Mutating a minibinder against sulfur reduction protein DsrE

The starting design was an 89-residue minibinder that laid two helices and part of a sheet against a largely helical face of the sulfur reduction protein DsrE from Micrococcaceae. All structures and binding outcomes described here were predicted by computer, not measured.

Target sequence: MNGPAERHVLLHATQGPEDIARAVAALATLGESLPDARISVIVNGKALAGVRKDAEPIDPASRTQVFACELGMSRNGITADDLQEGLGTVPSAVVALAAGQLDGAAYIRI

Starting binder sequence: SANDANVRLSLSMEPDGDEVRLIAEIDGRSFSVPASDEFTDRFLISLTALTAASGGRDRRAIVVRATAAALRETGQDDAARRVLREFGQ

This is the structural model for those sequences.
Amino acid sequence: MNGPAERHVLLHATQGPEDIARAVAALATLGESLPDARISVIVNGKALAGVRKDAEPIDPASRTQVFACELGMSRNGITADDLQEGLGTVPSAVVALAAGQLDGAAYIRI
Amino acid sequence: SANDANVRLSLSMEPDGDEVRLIAEIDGRSFSVPASDEFTDRFLISLTALTAASGGRDRRAIVVRATAAALRETGQDDAARRVLREFGQ
């Protein structure tokens, strides 16, 4: 069982690149309200267009909490060199979201 | 003293990227099902609801039931019954 110090919130950006900015805004608000929570934005699907260097810049203060789906990147021809600096990745967004929820994380679709 | 069954999830992609499969490993056995975008959306929704209902305590049942529900909702009833028969309780 995870203790209170491992409270995790998963914000899911998946329908379009604009969902990333909405997720980052939510992350900032939640961080203020839940300072002990780990908050992650998981990006897949059509939202992956927004992780590219040529997309709208993601707030640099939040980038280490934003994770692009590697499977989705491969399907869309997005390489590591295409990613905005500071972003993380996960092998599969769906697996990260499912496993996180099985481990007690809250799930919020943006 | 062990909790629920060990459950490990992964996705695999066919070489051409045309088919993604969800793979669930449960206590040394596994199943593999097609994981279209619609399937994965339904799977996450069902998994959220089932996790809330059980407090996360029955990981095997949560994954098996969420998989079966997503299969049924995407028109794969025979696969859903097989998963429930072989991995359900």

The binder's second helix lay across target Val94, Leu97 and Ala98, with salt bridges to target Arg75 and Arg109. On one side its strands covered target Leu71, and on the other its third helix met target Leu102.

The first candidate changed binder methionine 13, a first-strand residue resting on target Leu71 and Arg75, to serine. The modelled interaction was about the same, and the starting design was retained. Serine only grazed Leu71, suggesting that methionine's packing contributed little.

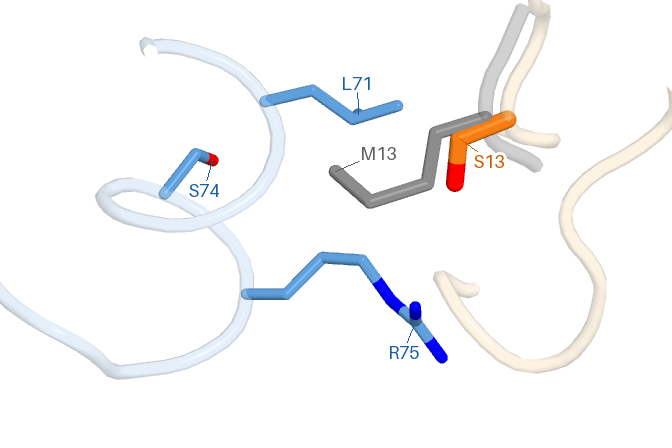
Binder methionine 13 to serine beside target Leu71, Ser74 and Arg75, with the old side chain gray, the new one orange and target residues blue. Throughout, dashed lines are the polar contacts of just the one model drawn; a bond that most other predictions lack is treated as absent in the text.

On the same strand, binder leucine 11, which touched target Leu71 and Ser92, was changed to glutamine. This candidate was predicted to bind better and became the best design so far. Glutamine hydrogen-bonded to target Ser92 and lay against Val94 and Val95, so the gain may have come from giving the serine a polar partner.

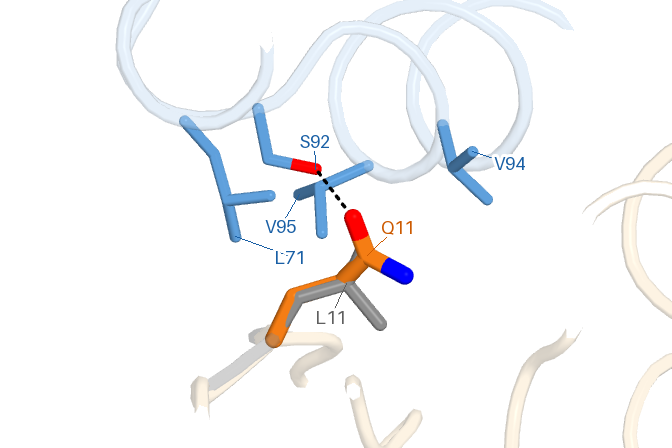
Binder leucine 11 to glutamine, with target Leu71, Ser92, Val94 and Val95.

The next candidate combined binder aspartate 18 to proline, aspartate 37 to glutamate, leucine 44 to isoleucine and valine 63 to leucine. Asp18 had brushed target Arg75 and Asp37 had paired with it, while Leu44 had touched target Leu97 and Ala98, and Val63 target Leu102. The modelled interaction got much weaker. Glu37 kept the salt bridge and Ile44 remained packed, but the binder shifted, its Leu63 lost steady contact and its Gln11 left target Ser92. No single mutation could be blamed.

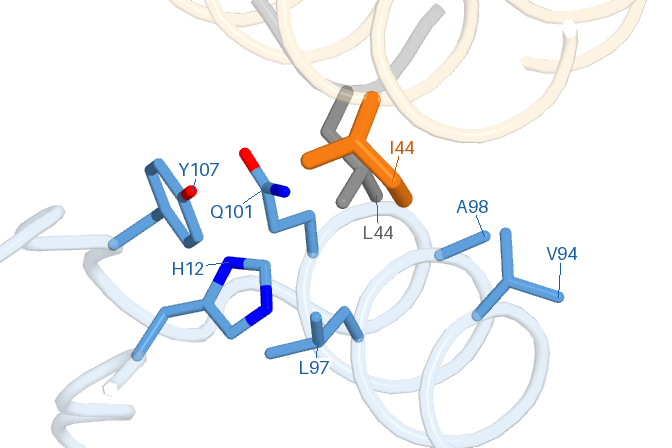
Binder leucine 44 to isoleucine, with target Val94, Leu97, Ala98 and Tyr107.

Binder isoleucine 45, on the second helix and without a lasting target contact, was changed to aspartate. The modelled interaction got stronger, and Asp45 was carried forward with Gln11. The new carboxylate formed a salt bridge with target Arg109, and binder Asp41 gained a backbone hydrogen bond to that arginine. Charge pairing at a previously idle position probably explained the gain.

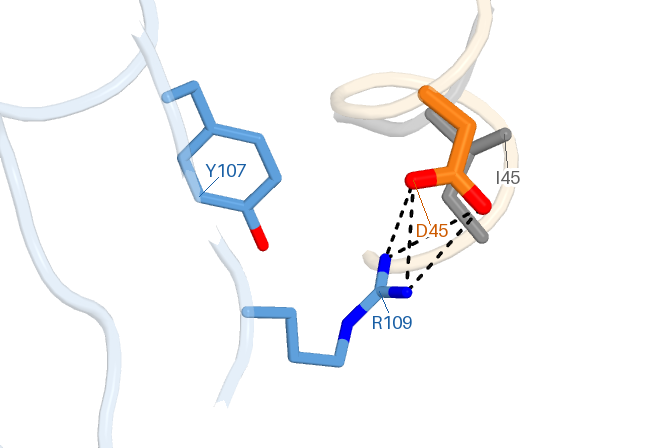
Binder isoleucine 45 to aspartate, with target Tyr107 and Arg109.

In the third helix, binder arginine 59 was changed to methionine. It had leaned on target Leu102, hydrogen-bonded to its backbone and formed a salt bridge with target Asp103. The candidate was predicted to bind worse. Methionine preserved only the packing, so the missing polar contacts were the likely cost. Binder Asp41 also lost its salt bridge to target Arg109.

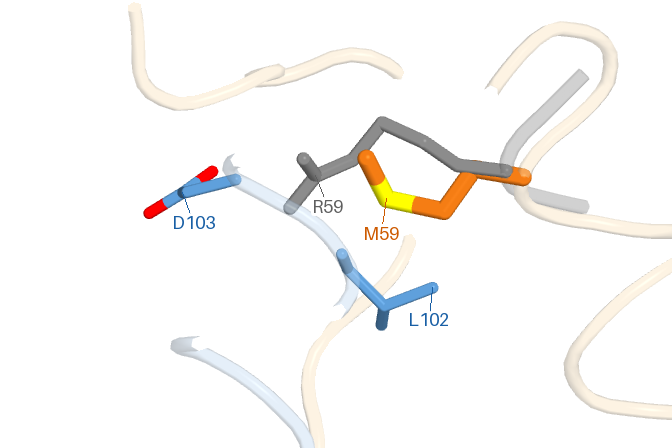
Binder arginine 59 to methionine, with target Leu102 and Asp103.

Binder threonine 40, which sat against target Val94 from the second helix, was changed to glutamine. Predicted binding hardly moved, and the mutation was set aside. Glutamine reached the same valine, apparently serving about as well.

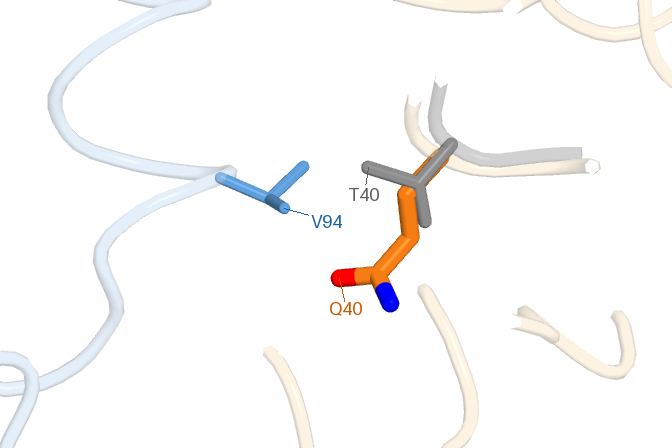
Binder threonine 40 to glutamine, with target Val94.

Further along that helix, binder threonine 48, which hydrogen-bonded to target Gln101 through both side chain and backbone, was changed to tryptophan. The result was a much weaker modelled interaction. Tryptophan kept the backbone bond and touched target Tyr107, but the side-chain bond vanished, as did the one from binder Leu44's backbone to Gln101. The bulky ring probably disrupted a close polar fit.

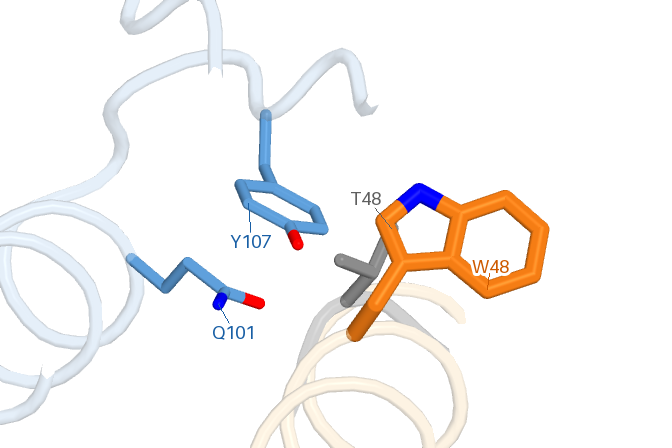
Binder threonine 48 to tryptophan, with target Gln101 and Tyr107.

Another candidate joined binder glutamine 11 to leucine, methionine 13 to glutamate, glycine 17 to aspartate and leucine 47 to phenylalanine. Gln11 had bonded to target Ser92, Met13 had covered target Leu71 and Arg75, and Leu47 had met target Ala98, while Gly17 lay free in a loop. It was predicted to bind far worse. Leu11 and Phe47 packed more widely, yet the Ser92 hydrogen bond was gone and binder Asp41 let go of target Arg109. Those losses may have outweighed the packing, though the mutations' effects could not be separated.

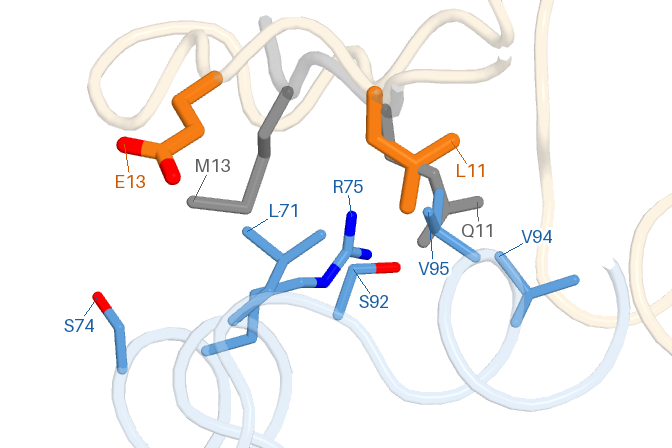
Binder glutamine 11 to leucine and methionine 13 to glutamate, with target Leu71, Arg75, Ser92 and Val94.

Binder alanine 49, a second-helix residue with no regular target partner, was changed to serine. The modelled interaction stayed roughly level, and alanine was kept. Serine found no partner either. Binder Asp41 lost its salt bridge here too, hinting that this bridge was dispensable.

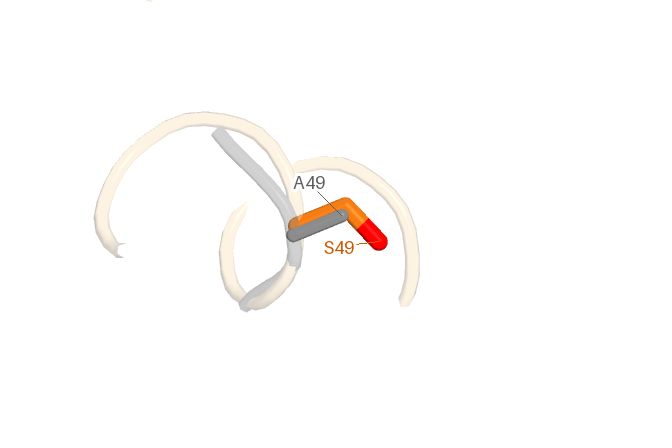
Binder alanine 49 to serine, with no target residue near enough to draw.

Binder phenylalanine 43, which reached from the second helix to target Ala98, was changed to valine. The modelled interaction got weaker. Valine made no consistent target contact and was presumably too short to fill the ring's place.

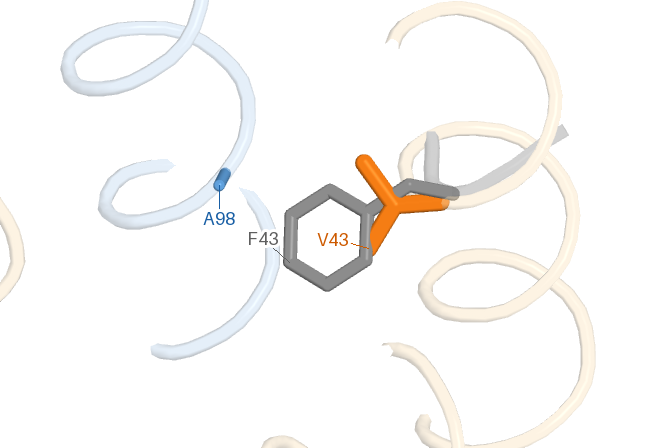
Binder phenylalanine 43 to valine, with target Ala98.

Its neighbor, binder leucine 44, was changed to asparagine. The leucine had nestled among target Leu97, Ala98 and Tyr107, its backbone bonded to target Gln101. This candidate was predicted to bind much worse. Asparagine touched Leu97 and Tyr107 and hydrogen-bonded to Gln101, but lost Ala98. A short amide was probably a poor match for this hydrophobic patch.

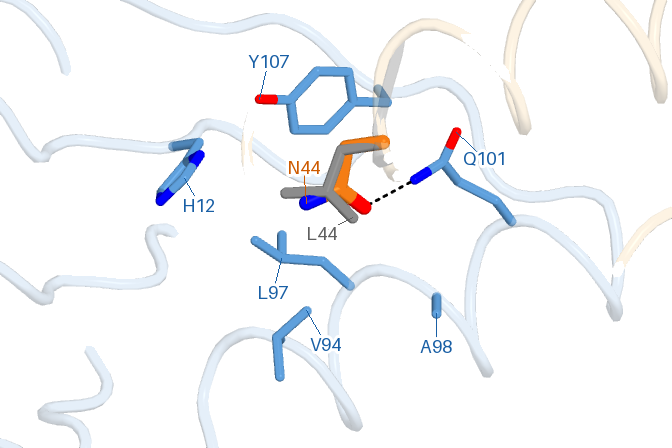
Binder leucine 44 to asparagine, with target Leu97, Ala98, Gln101 and Tyr107.

In the same patch, binder leucine 44 was then changed to glutamine. The modelled interaction was weaker than that of the best design so far, though the drop was smaller than with asparagine. Glutamine also lost target Ala98, but bonded to target Gln101 and the backbone of Val94. Its longer reach may have partly offset the cost of burying an amide.

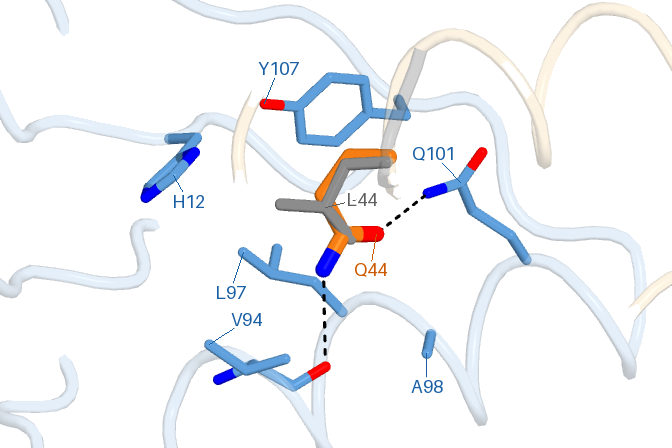
Binder leucine 44 to glutamine, with target Val94, Leu97, Gln101 and Tyr107.

Binder isoleucine 62, in the third helix and touching target Leu102, was changed to tryptophan. Predicted binding was essentially unchanged, so isoleucine stayed. Tryptophan met the same leucine, suggesting room for bulk but no reward for it.

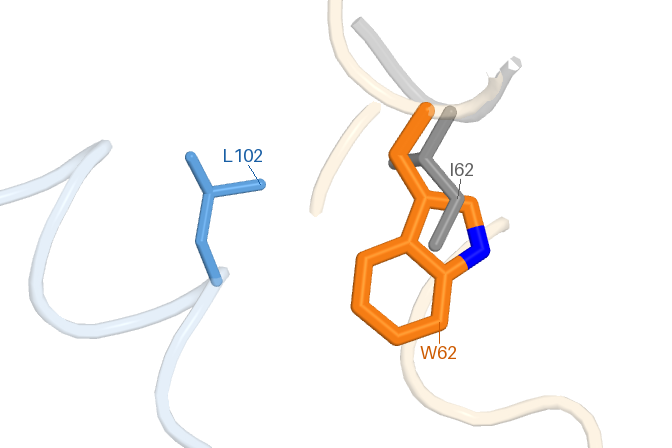
Binder isoleucine 62 to tryptophan, with target Leu102.

Binder leucine 44, seated against target Leu97, Ala98 and Tyr107, was next changed to lysine. The modelled interaction got far weaker, and the binder could not be placed reliably. There were no contacts to interpret, but a positive charge in a hydrophobic patch near target Arg109 was a plausible cause.

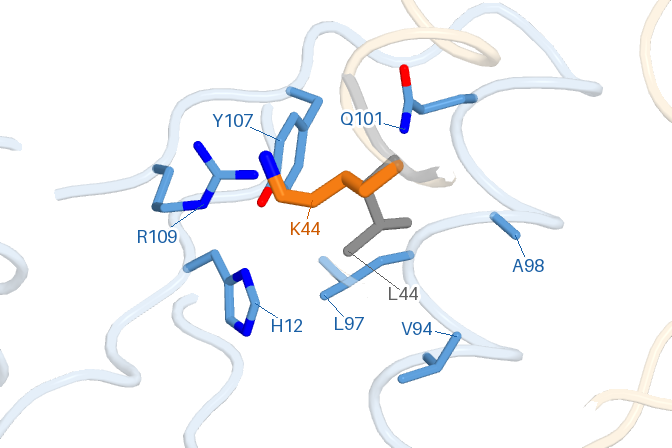
Binder leucine 44 to lysine, overlaid on the earlier pose, with target Leu97, Ala98, Tyr107 and Arg109.

The following candidate carried binder leucine 9 to tyrosine, methionine 13 to glutamine, threonine 40 to isoleucine and leucine 47 to arginine. On the target, the first-strand Leu9 had touched Val95, Met13 had touched Leu71 and Arg75, and Thr40 and Leu47 had touched Val94 and Ala98 respectively. It was predicted to bind far worse, with no trustworthy arrangement of the complex. A buried arginine or a crowded tyrosine might have been responsible, but neither was tested alone.

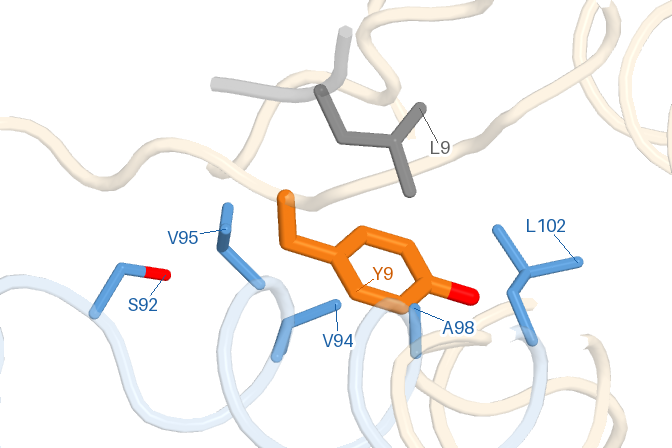
Binder leucine 9 to tyrosine, overlaid on the earlier pose, with target Ser92, Val95 and Ala98.

Binder serine 10 to aspartate, aspartate 41 to glutamate, leucine 47 to arginine and arginine 59 to lysine were also tried together. The old residues had, in order, skimmed target Val95, engaged Arg109, rested on Ala98, and held Leu102 and Asp103. The modelled interaction became much weaker, and the binder's placement was again uncertain. Arg47 was shared with the previous candidate, which cast suspicion on a charge beside target Ala98 without proving the point.

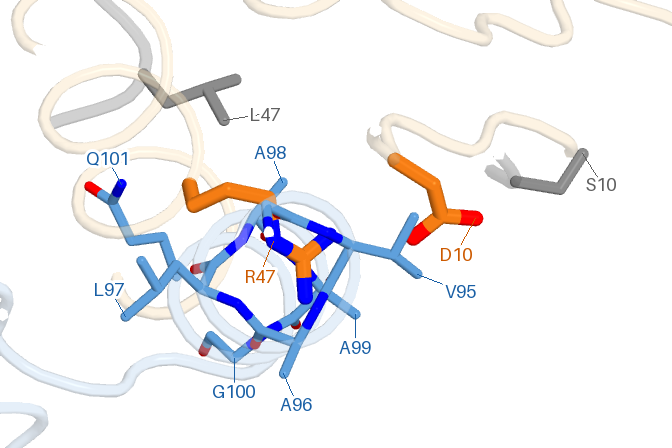
Binder leucine 47 to arginine and serine 10 to aspartate, overlaid on the earlier pose, with target Val94 through Gln101.

A further candidate combined binder glutamine 11 to threonine, threonine 40 to glutamine, threonine 51 to isoleucine and glycine 56 to arginine. Gln11 had bonded to target Ser92 and Thr40 had touched target Val94. Thr51, in the second helix, had rested on target Leu102, which the loop residue Gly56 scarcely reached. The candidate was predicted to bind better and became the best design so far.

Thr11 preserved the Ser92 bond and Gln40 the Val94 contact. Ile51 lay against target Gln101 and Leu102, while Arg56 stretched along target Leu102, Asp103 and Gly104 and hydrogen-bonded to the Leu102 backbone. Binder Asp18 and Asp37 also picked up polar contacts with target Arg75. Fuller coverage around Leu102 was a plausible reason, but the credit belonged to the set.

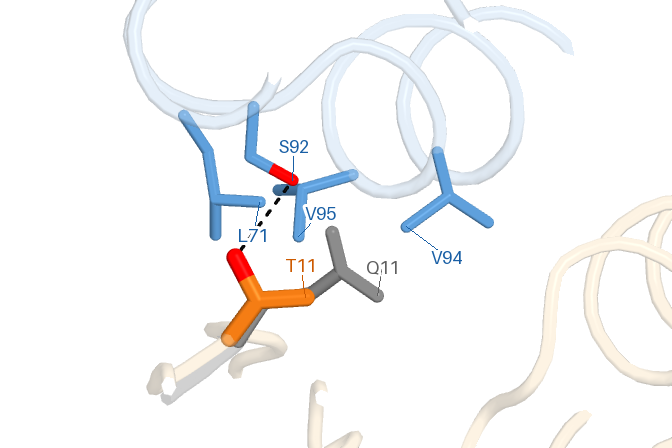
Binder glutamine 11 to threonine, with target Leu71, Ser92, Val94 and Val95.

Binder aspartate 41, which now lay against target Arg109 and bonded to it through its backbone, was changed to glutamine. The modelled interaction was much the same, and aspartate remained. Glutamine still touched Arg109, and the charge was perhaps unnecessary with binder Asp45 supplying the salt bridge.

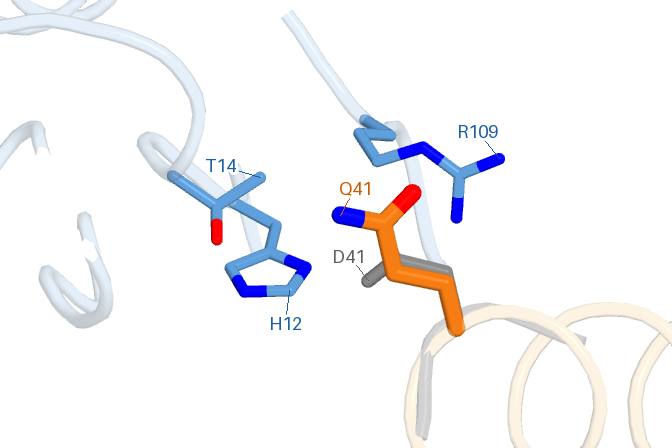
Binder aspartate 41 to glutamine, with target His12, Thr14 and Arg109.

The best design overall carried leucine 11 to threonine, threonine 40 to glutamine, isoleucine 45 to aspartate, threonine 51 to isoleucine and glycine 56 to arginine. It was predicted to bind far better than the start, with a confidently modelled interface.

Final binder sequence: SANDANVRLSTSMEPDGDEVRLIAEIDGRSFSVPASDEFQDRFLDSLTALIAASGRRDRRAIVVRATAAALRETGQDDAARRVLREFGQ

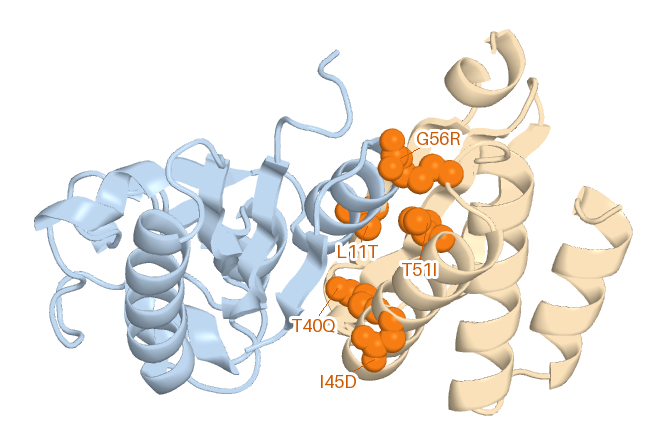
The final complex, with the target pale blue, the binder pale orange and side chains that differ from the start as orange spheres.

Against this target, the predictions favored a hydrophobic center on the binder's second helix: leucine at 44 against target Leu97, Ala98 and Tyr107, with phenylalanine at 43 and probably leucine at 47 over Ala98. Around it they favored matched polar groups: a hydrogen-bonding side chain at 11 for target Ser92, aspartate at 45 for target Arg109, threonine at 48 for target Gln101, and arginine at 59 for target Leu102 and Asp103. Binder Ile51 and Arg56 were favored as part of a combination, while positions 13, 40, 41, 49 and 62 tolerated the single mutations tried. The changes to avoid were a polar or charged residue at 44, a small one at 43, a bulky one at 48, a nonpolar one at 59 and, less certainly, arginine at 47.